The starting design is a helical minibinder of 79 residues, set against an Inovirus-type Gp2 protein from Enterobacteriaceae, or possibly one domain of it. Every structure and binding outcome described here comes from prediction, and nothing is measured.

Target sequence: MHQLITTEMFLPEPGALRRFVQQAVDHWPRLLVIHFTLHSGTENIPKQQINAFYEAVYHRIHDHTIPRCNVGQPSPPVLLRWLWEKQGGAAVRCLLMMNQNLFCHACYERRSGEGYAQLADLLRSAWGTVCGEGQCETDSCFQVERTVTPAGDCRYEELKMVALSFILPVVAGITR

Starting design: MRVDEKDIKKLVKEFMKFLKEKGLADKLSKEELKFISKELYKYLKDVVQEKGGNVSLEDIIEALIRTYKAAKRIIESKQ

Modelled complex:
């Protein structure tokens, strides 16, 4: 099992949030973005459950790459960036970013609908192991390409809009 | 208080009207307004479901304030 090392950080203002998101966009030519909500059967989700969730997500994505290597599918390093915030009630709103190539059949593949479904199922399963009565609801899932096209600006603006909707200060995390 | 889906839609409609009255809606694109509307609806729906339909006024006010702050940040990001 690959050793997981994470860094937690606290983003106090919109500029820090924009820089955190921009770093992901700059790092990966094709960025996978998934916006989702974790629900529990209680009124509160403890921080340690959220940390356990992202650890489970990391390990499940890592396991997802093993059979892909065997059939020559893209299997870049599992490097994750995320944001989370608590909502009213027992919900945690999340944004997760990674290399799109983790969930596509080829590095040049533009269609990722099956990959989005695989990721959504993976998140649901990870949350189920951490919170058995919990629900994981996908709000949106999309790709941001670093190469600018007339249609591409729309996806970067969508990422910016989603990120800016998080209440500040917001908790952010990365894997190393 | 008891809040159903019809009440949630009404609250969202009134909030979007409020944004227009505050002059904020004119500063947002159609896509941004749709996103804001959907986010408020989803937040309220999640809270109502988790509370078995019986939410407090504080829960509703929190949702409105969060959504208002998000709208203002999106507007400010365009400057």
């Amino acid at each position: 099992m690959h050793q997981l090392i994470t860094t937690e950080m606290f983003l106090p203002e919109p500029g820090a949030l924009r820089r955190f998101v921009q770093q992901a966009v700059d790092h990966w030519p094709r960025l996978l973005v998934i916006h989702f909500t974790l629900h529990s059967g209680t009124e509160n989700i403890p921080k340690q459950q959220i940390n356990a969730f992202y650890e489970a997500v990391y390990h499940r994505i890592h396991d997802h790459t093993i059979p892909r290597c065997n059939v020559g599918q893209p299997s870049p390093p599992v490097l994750l960036r995320w944001l989370w915030e608590k909502q009213g009630g027992a919900a945690v709103r999340c944004l997760l970013m990674m290399n799109q190539n983790l969930f596509c059949h080829a590095c040049y593949e533009r269609r990722s609908g099956e990959g989005y479904a695989q990721l959504a199922d993976l998140l649901r399963s990870a949350w189920g192991t951490v919170c058995g009565e919990g629900q994981c609801e996908t709000d949106s899932c999309f790709q941001v390409e670093r190469t600018v096209t007339p249609a591409g600006d729309c996806r970067y603006e969508e990422l910016k809009m989603v990120a800016l909707s998080f209440i500040l200060p917001v908790v952010a995390g990365i894997t190393r | 208080m008891r809040v159903d889906e019809k009440d949630i839609k009404k609250l969202v409609k009134e909030f979007m009207k409020f944004l227009k009255e505050k002059g904020l809606a004119d500063k947002l694109s159609k896509e941004e307004l749709k996103f804001i509307s959907k986010e408020l609806y989803k937040y309220l729906k999640d809270v109502v479901q988790e509370k078995g339909g019986n939410v407090s006024l504080e829960d509703i006010i929190e949702a409105l304030i969060r959504t208002y702050k998000a709208a203002k940040r999106i507007i400010e990001s365009k400057q």

The binder meets the target with its second and third helices. On helix 2, Glu32 and Phe35 rest against a target helix around Met161, while the stretch from Glu39 to Glu50 crosses neighboring strands and a loop. On helix 3, Arg66 pairs with target Glu85, Ala70 and Ile74 lie against the same target helix, and Arg73 reaches the backbone at its end. Each trial alters the best design so far and is compared with it.

What happens with Arg73→Ile, on binder helix 3?

Predicted affinity decreases sharply, so Arg73 stays. The arginine donates hydrogen bonds to the backbone of target Leu164 and Phe166, where a helix gives way to a loop. An isoleucine side chain cannot do this, which may explain the result, although the variant cannot be placed reliably on the target.

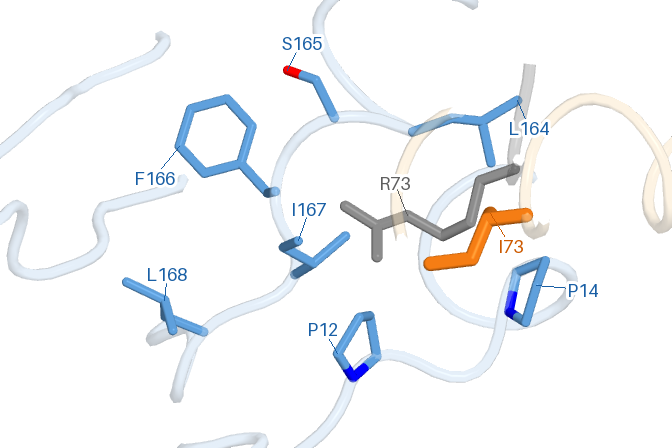
Arg73→Ile near target Leu164 and Phe166, with the old side chain in gray, the new one in orange and target residues in blue. Each close-up shows one of several predicted models, with close polar atoms joined by dashes; the text goes by what most predictions agree on, which may be fewer bonds.

How does Glu32→Arg, on helix 2, fare?

It ranks far worse and is dropped. Glu32 lies against target Met161, and the mutation puts a longer side chain of opposite charge there. The calculation finds no trustworthy arrangement for the complex, and the original contact alone does not explain so large a loss.

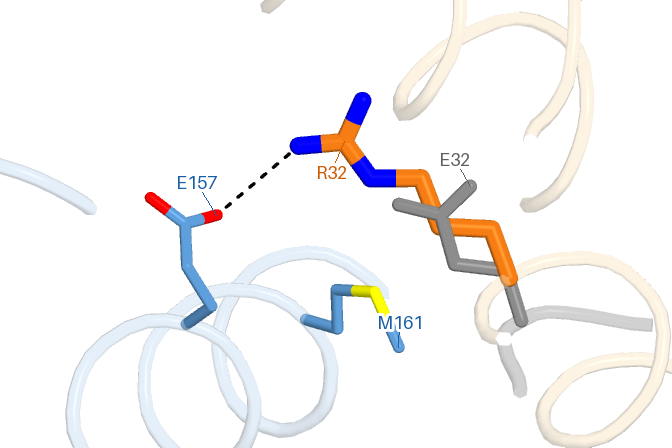
Glu32→Arg beside target Glu157 and Met161.

What does Glu39→Leu do in the middle of helix 2?

Predicted affinity increases greatly, and Leu39 is carried forward. Glu39 forms a salt bridge with target Arg93, whereas leucine only grazes Arg93 and Ser165. Its neighbors on the binder gain contacts, however: Lys42 settles against Arg93, and Tyr43 hydrogen-bonds to target Glu85 and Arg93. A charged group pays a price for shedding water at an interface, so a nonpolar side chain may suit this spot better while leaving Arg93 free for other partners.

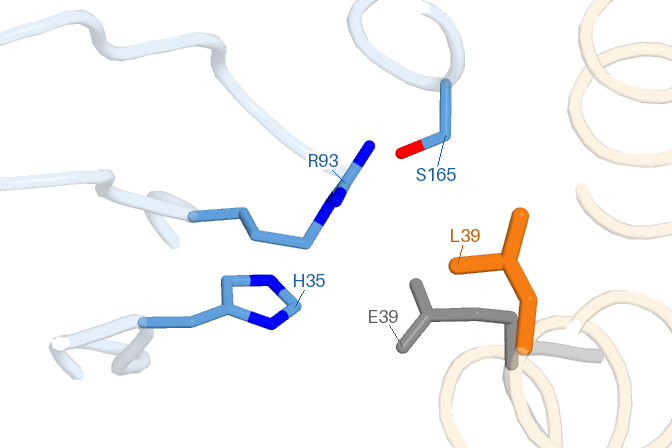
Glu39→Leu with target His35, Arg93 and Ser165.

And Leu39→Ser, at the same position?

The calculation disfavors it, and leucine remains. Serine makes no lasting contact with the target, and the contacts that binder Lys42 and Tyr43 gain alongside leucine disappear. Removing the negative charge therefore seems to be only part of leucine's advantage, with its nonpolar bulk probably contributing too.

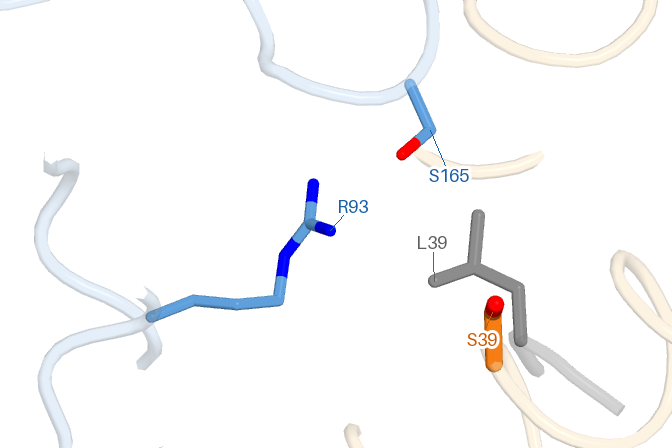
Leu39→Ser near target Arg93 and Ser165.

What comes of Tyr43→Phe + Gln49→Arg, both on helix 2?

The pair ranks better, and both mutations enter the best design so far. Without its hydroxyl, residue 43 gives up hydrogen bonds to target Glu85 and Arg93, though the ring still leans on Arg93. Gln49 has no regular partner, but Arg49 reaches the target's strands, hydrogen-bonding to His39 and Gln135 and forming a salt bridge with Glu137. These new bonds are a plausible source of the gain, but neither mutation is tested alone.

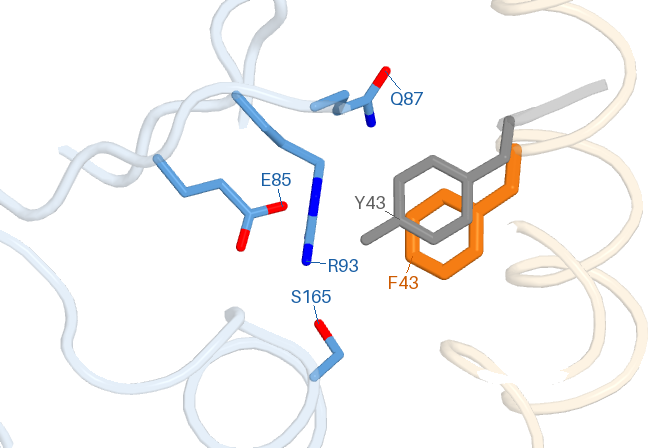
Tyr43→Phe among target Glu85, Gln87 and Arg93.

How does the design respond to Ala70→His, on helix 3?

Predicted affinity decreases steeply, so alanine is kept. Ala70 sits against target Ser165. Histidine touches Met161 and Leu164 as well and hydrogen-bonds to the Met161 backbone, yet binder Phe35 loses its contact with Ser165, and Arg73 no longer rests against Leu164. The larger ring probably crowds a close fit and displaces its neighbors.

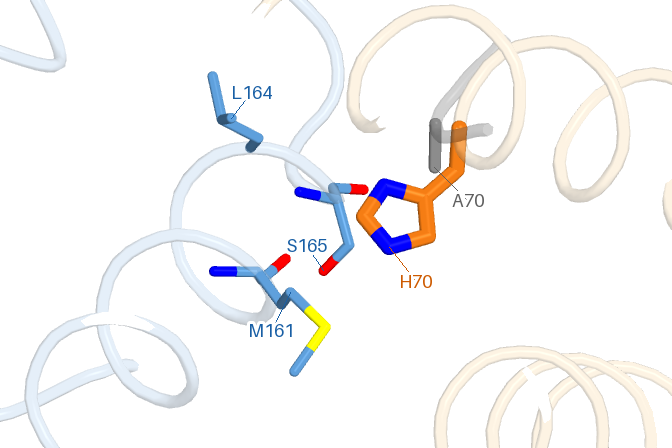
Ala70→His against target Met161, Leu164 and Ser165.

What is the effect of Leu11→Ile + Ser77→Asp?

The ranking is essentially unchanged, and the pair is not adopted. Position 11, on helix 1, has no sustained target contact with either side chain. Near the end of helix 3, Ser77 only brushes target Arg18 and Leu164, while aspartate forms salt bridges with Arg18 and Lys160 and lies against Leu164. The charges match, but competition from water may leave such pairs with little net value.

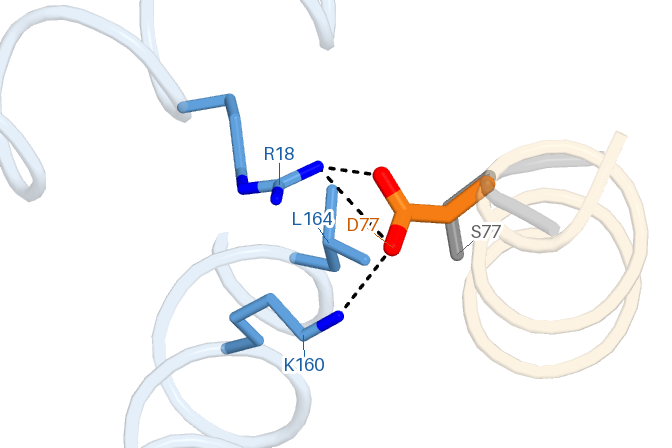
Ser77→Asp with target Arg18, Lys160 and Leu164.

Where does Phe35→Lys + Arg49→His rank?

It ranks far worse, and both mutations are discarded. Phe35 covers Met161, Val162 and Ser165 on the target helix, and Arg49 bonds to target His39, Gln135 and Glu137. The variant has no dependable placement, so its contacts are unknown. Lysine would bring a charge to a largely nonpolar patch, and histidine is shorter than arginine and mostly neutral, so either could be responsible.

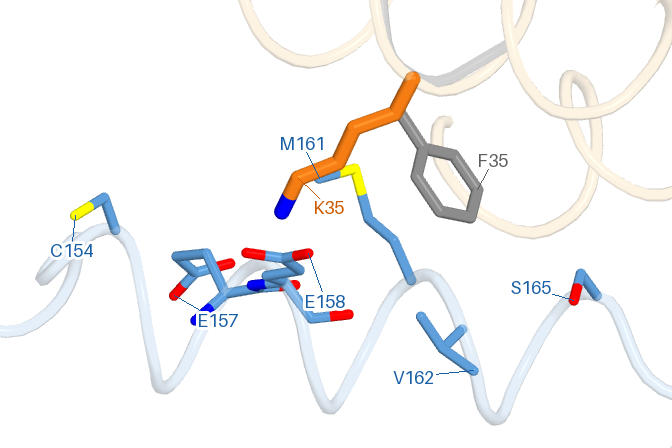
Phe35→Lys, laid onto the earlier design's pose, near target Met161, Val162 and Ser165.

What does Ser77→Asp do by itself?

Predicted affinity stays about level, and the best design so far keeps its serine. Aspartate again turns a glancing contact into salt bridges with target Arg18 and Lys160, and binder Lys69 and Arg73 pick up contacts with target Ile167. This suggests that Leu11→Ile is not masking a benefit in the earlier pair.

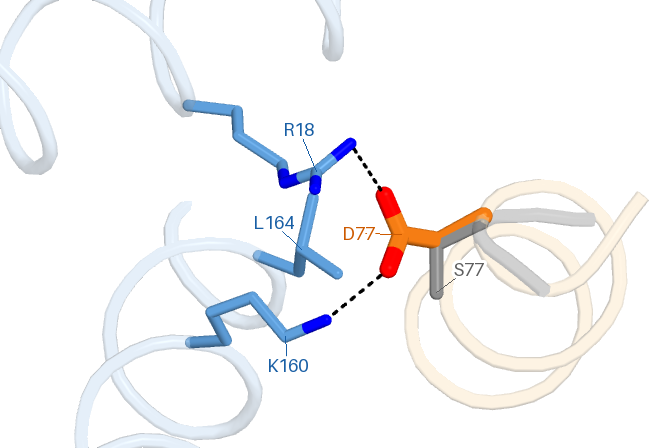
Ser77→Asp beside target Arg18, Lys160 and Leu164.

How about Glu50→Asp, toward the end of helix 2?

The calculation has no real preference, so Glu50 stays. Glutamate rests on Ala90 in a target loop, while the shorter aspartate just skims His39, Ala90 and Ala91. Binder Asp46 also gains a hydrogen bond to target Gln87. With the charge preserved, side-chain length appears to matter little here.

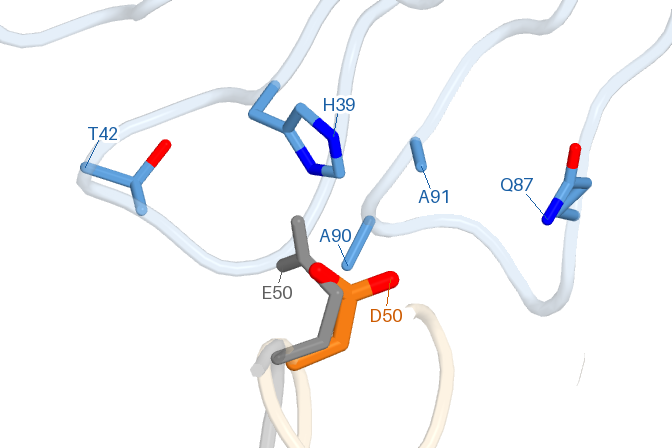
Glu50→Asp near target His39, Ala90 and Ala91.

What follows from Lys42→Gln, on helix 2?

It is strongly disfavored by the calculation and is set aside. Lys42 extends over the target's strands, lying against His35 and Arg93, hydrogen-bonding to Thr37 and forming a salt bridge with Asp139. Glutamine manages only a faint contact with Glu137, and binder Arg49 loses its hydrogen bond to target Gln135. The site seems to need lysine's reach and positive charge.

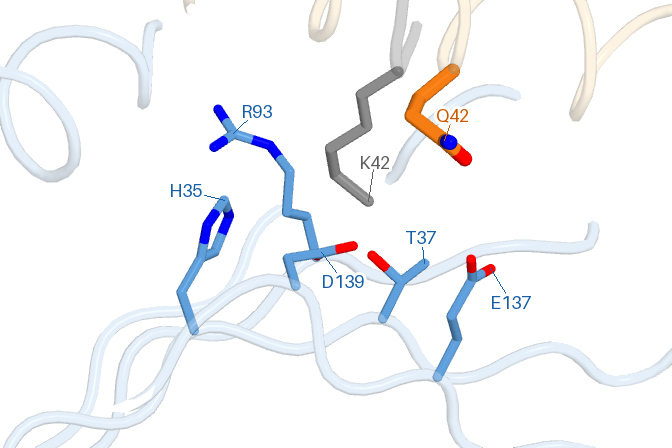
Lys42→Gln with target His35, Thr37, Glu137 and Asp139.

How does Ile65→Glu + Ser77→Asp, both on helix 3, turn out?

Predicted affinity increases, and both mutations are carried forward. Where serine makes only light contact, Asp77 nestles against target Arg18, Lys160 and Leu164 and forms salt bridges with the basic residues. Since Ser77→Asp alone changes little, the gain points to Glu65, by itself or together with Asp77. Residue 65 has no persistent target contact before or after, so the contacts do not explain its part. It may act on the binder's own helix or overall charge.

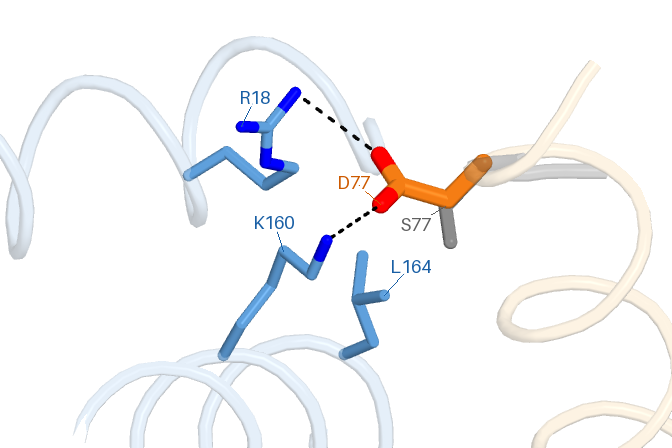
Ser77→Asp and target residues Arg18, Lys160 and Leu164.

What does Arg73→Ile do in this newer background?

It again ranks far worse, and arginine is retained. Here Arg73 hydrogen-bonds to the backbone of target Pro12, Leu164 and Phe166 and lies along Pro14, Leu164 and Ile167. Isoleucine keeps only a nonpolar contact with Leu164. A large loss in both backgrounds supports the idea that arginine anchors helix 3 to the target backbone.

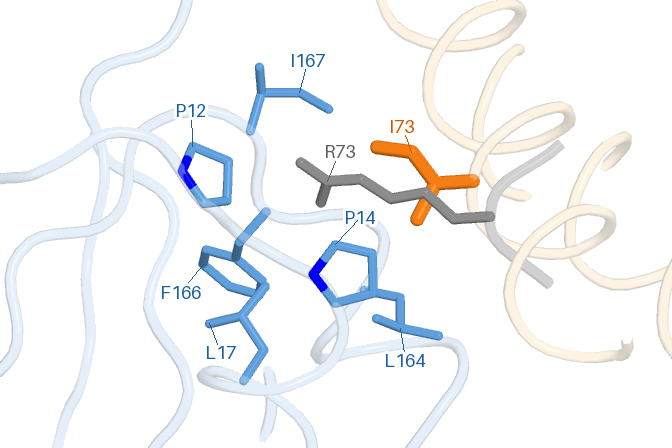
Arg73→Ile among target Pro12, Pro14, Leu164 and Phe166.

What is the result of Phe35→Tyr + Arg49→Glu?

There is a large decrease in predicted affinity, and neither mutation is kept. Tyrosine preserves the ring's contacts with target Met161, Val162 and Ser165 and adds a hydrogen bond to Ser165. Glu49 loses the arginine's hold on target His39, Gln135 and Glu137 and brings a negative charge toward an acidic surface. The charge reversal is the likelier cause, though the trial cannot separate the two.

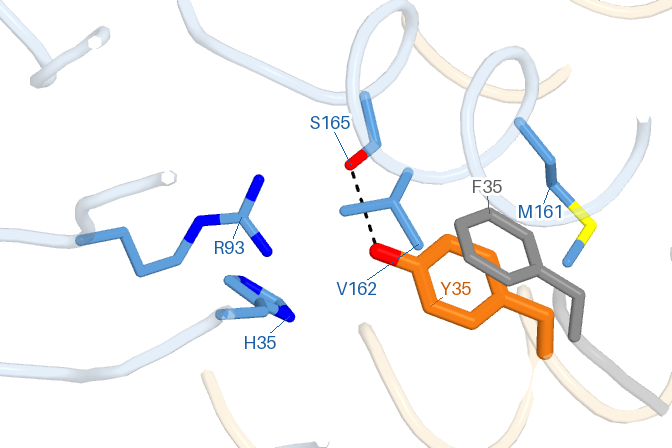
Phe35→Tyr against target Met161, Val162 and Ser165.

How does Glu50→Asn + Arg73→Lys compare?

This variant ranks worse, leaving the best design so far unchanged. Asn50 trades hydrogen bonds to the backbone of target Gly89 and Ala90 for one to His39. Lys73 still bonds to the backbone of target Leu164 and Phe166, but it misses Pro12 and no longer lies along Pro14, Leu164 and Ile167. Lysine may be only a partial substitute for arginine's broad, flat end group, although the change at position 50 could also contribute.

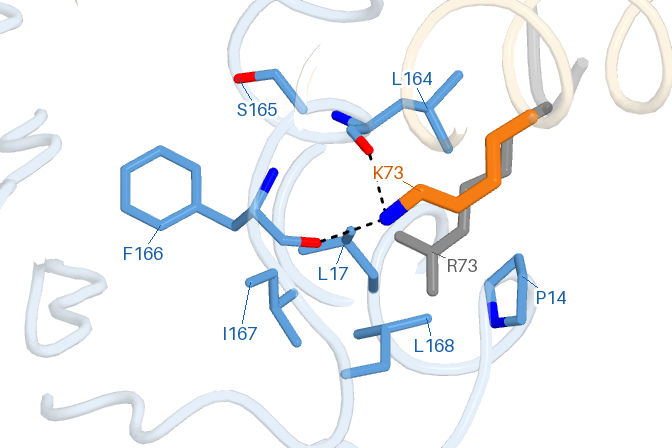
Arg73→Lys near target Pro14, Leu164, Phe166 and Ile167.

What happens with Lys42→Leu?

The calculation disfavors it heavily, so Lys42 stays. Leucine still touches target Asp139 but cannot form the salt bridge with it or the hydrogen bond to Thr37, and the contacts with His35 and Arg93 go too. Taken with the glutamine result, this suggests that neither nonpolar bulk nor neutral polarity replaces a long, positive side chain here.

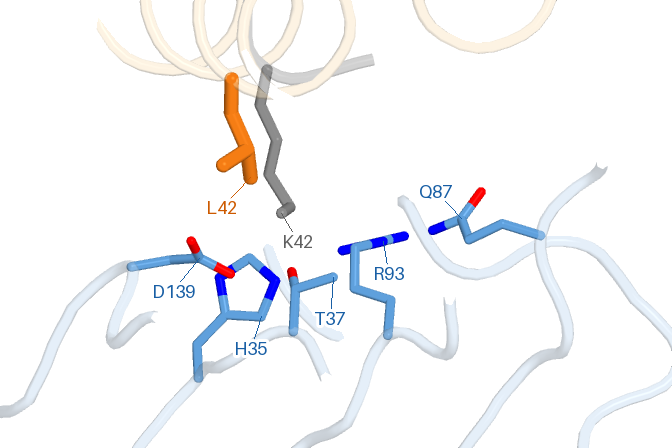
Lys42→Leu with target His35, Thr37, Arg93 and Asp139.

Which design ranks best overall?

It is the one carrying Glu39→Leu + Tyr43→Phe + Gln49→Arg + Ile65→Glu + Ser77→Asp. It ranks far better than the starting design, and its interface is predicted with confidence.

Final design: MRVDEKDIKKLVKEFMKFLKEKGLADKLSKEELKFISKLLYKFLKDVVREKGGNVSLEDIIEALERTYKAAKRIIEDKQ

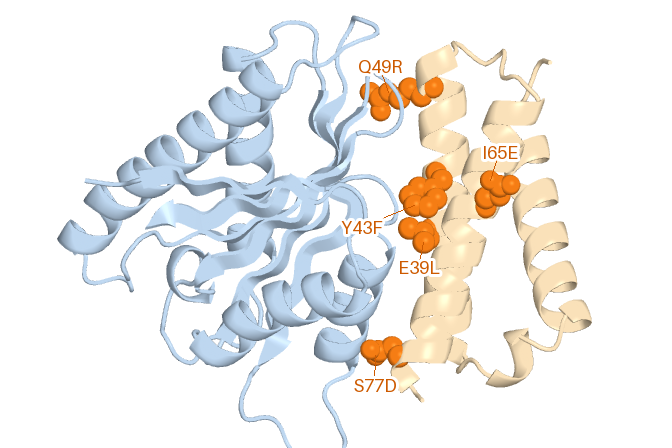
The whole final complex, with the target in pale blue, the binder in pale orange and the side chains that differ from the start as orange spheres.

What does this target want from a binder?

The predictions most clearly favor long, positive side chains at two binder positions: Lys42, facing Thr37 and Asp139 on the target's strands, and Arg73, bonding to the target backbone around Leu164 and Phe166. They also prefer nonpolar leucine to glutamate or serine at position 39, and small alanine to histidine at position 70, close against the target helix.

Paired mutations give less direct support for an aromatic ring at binder position 35, over target Met161 and Val162, for Phe43 beside target Arg93, and for Arg49 near target Glu137. Binder Asp77 complements target Arg18 and Lys160, but the ranking improves only when Glu65 accompanies it. Position 50 accepts either acidic residue.

The predictions argue against removing the positive charge at 42 or 73, adding bulk at 70 and replacing Glu32 with arginine, and more tentatively against a charge at 35 or an acid at 49. Extra contacts alone are a poor guide on this surface: a variant can give up a salt bridge and rank far better, or add a hydrogen bond and rank far worse, so each side chain is best judged together with its effect on its neighbors.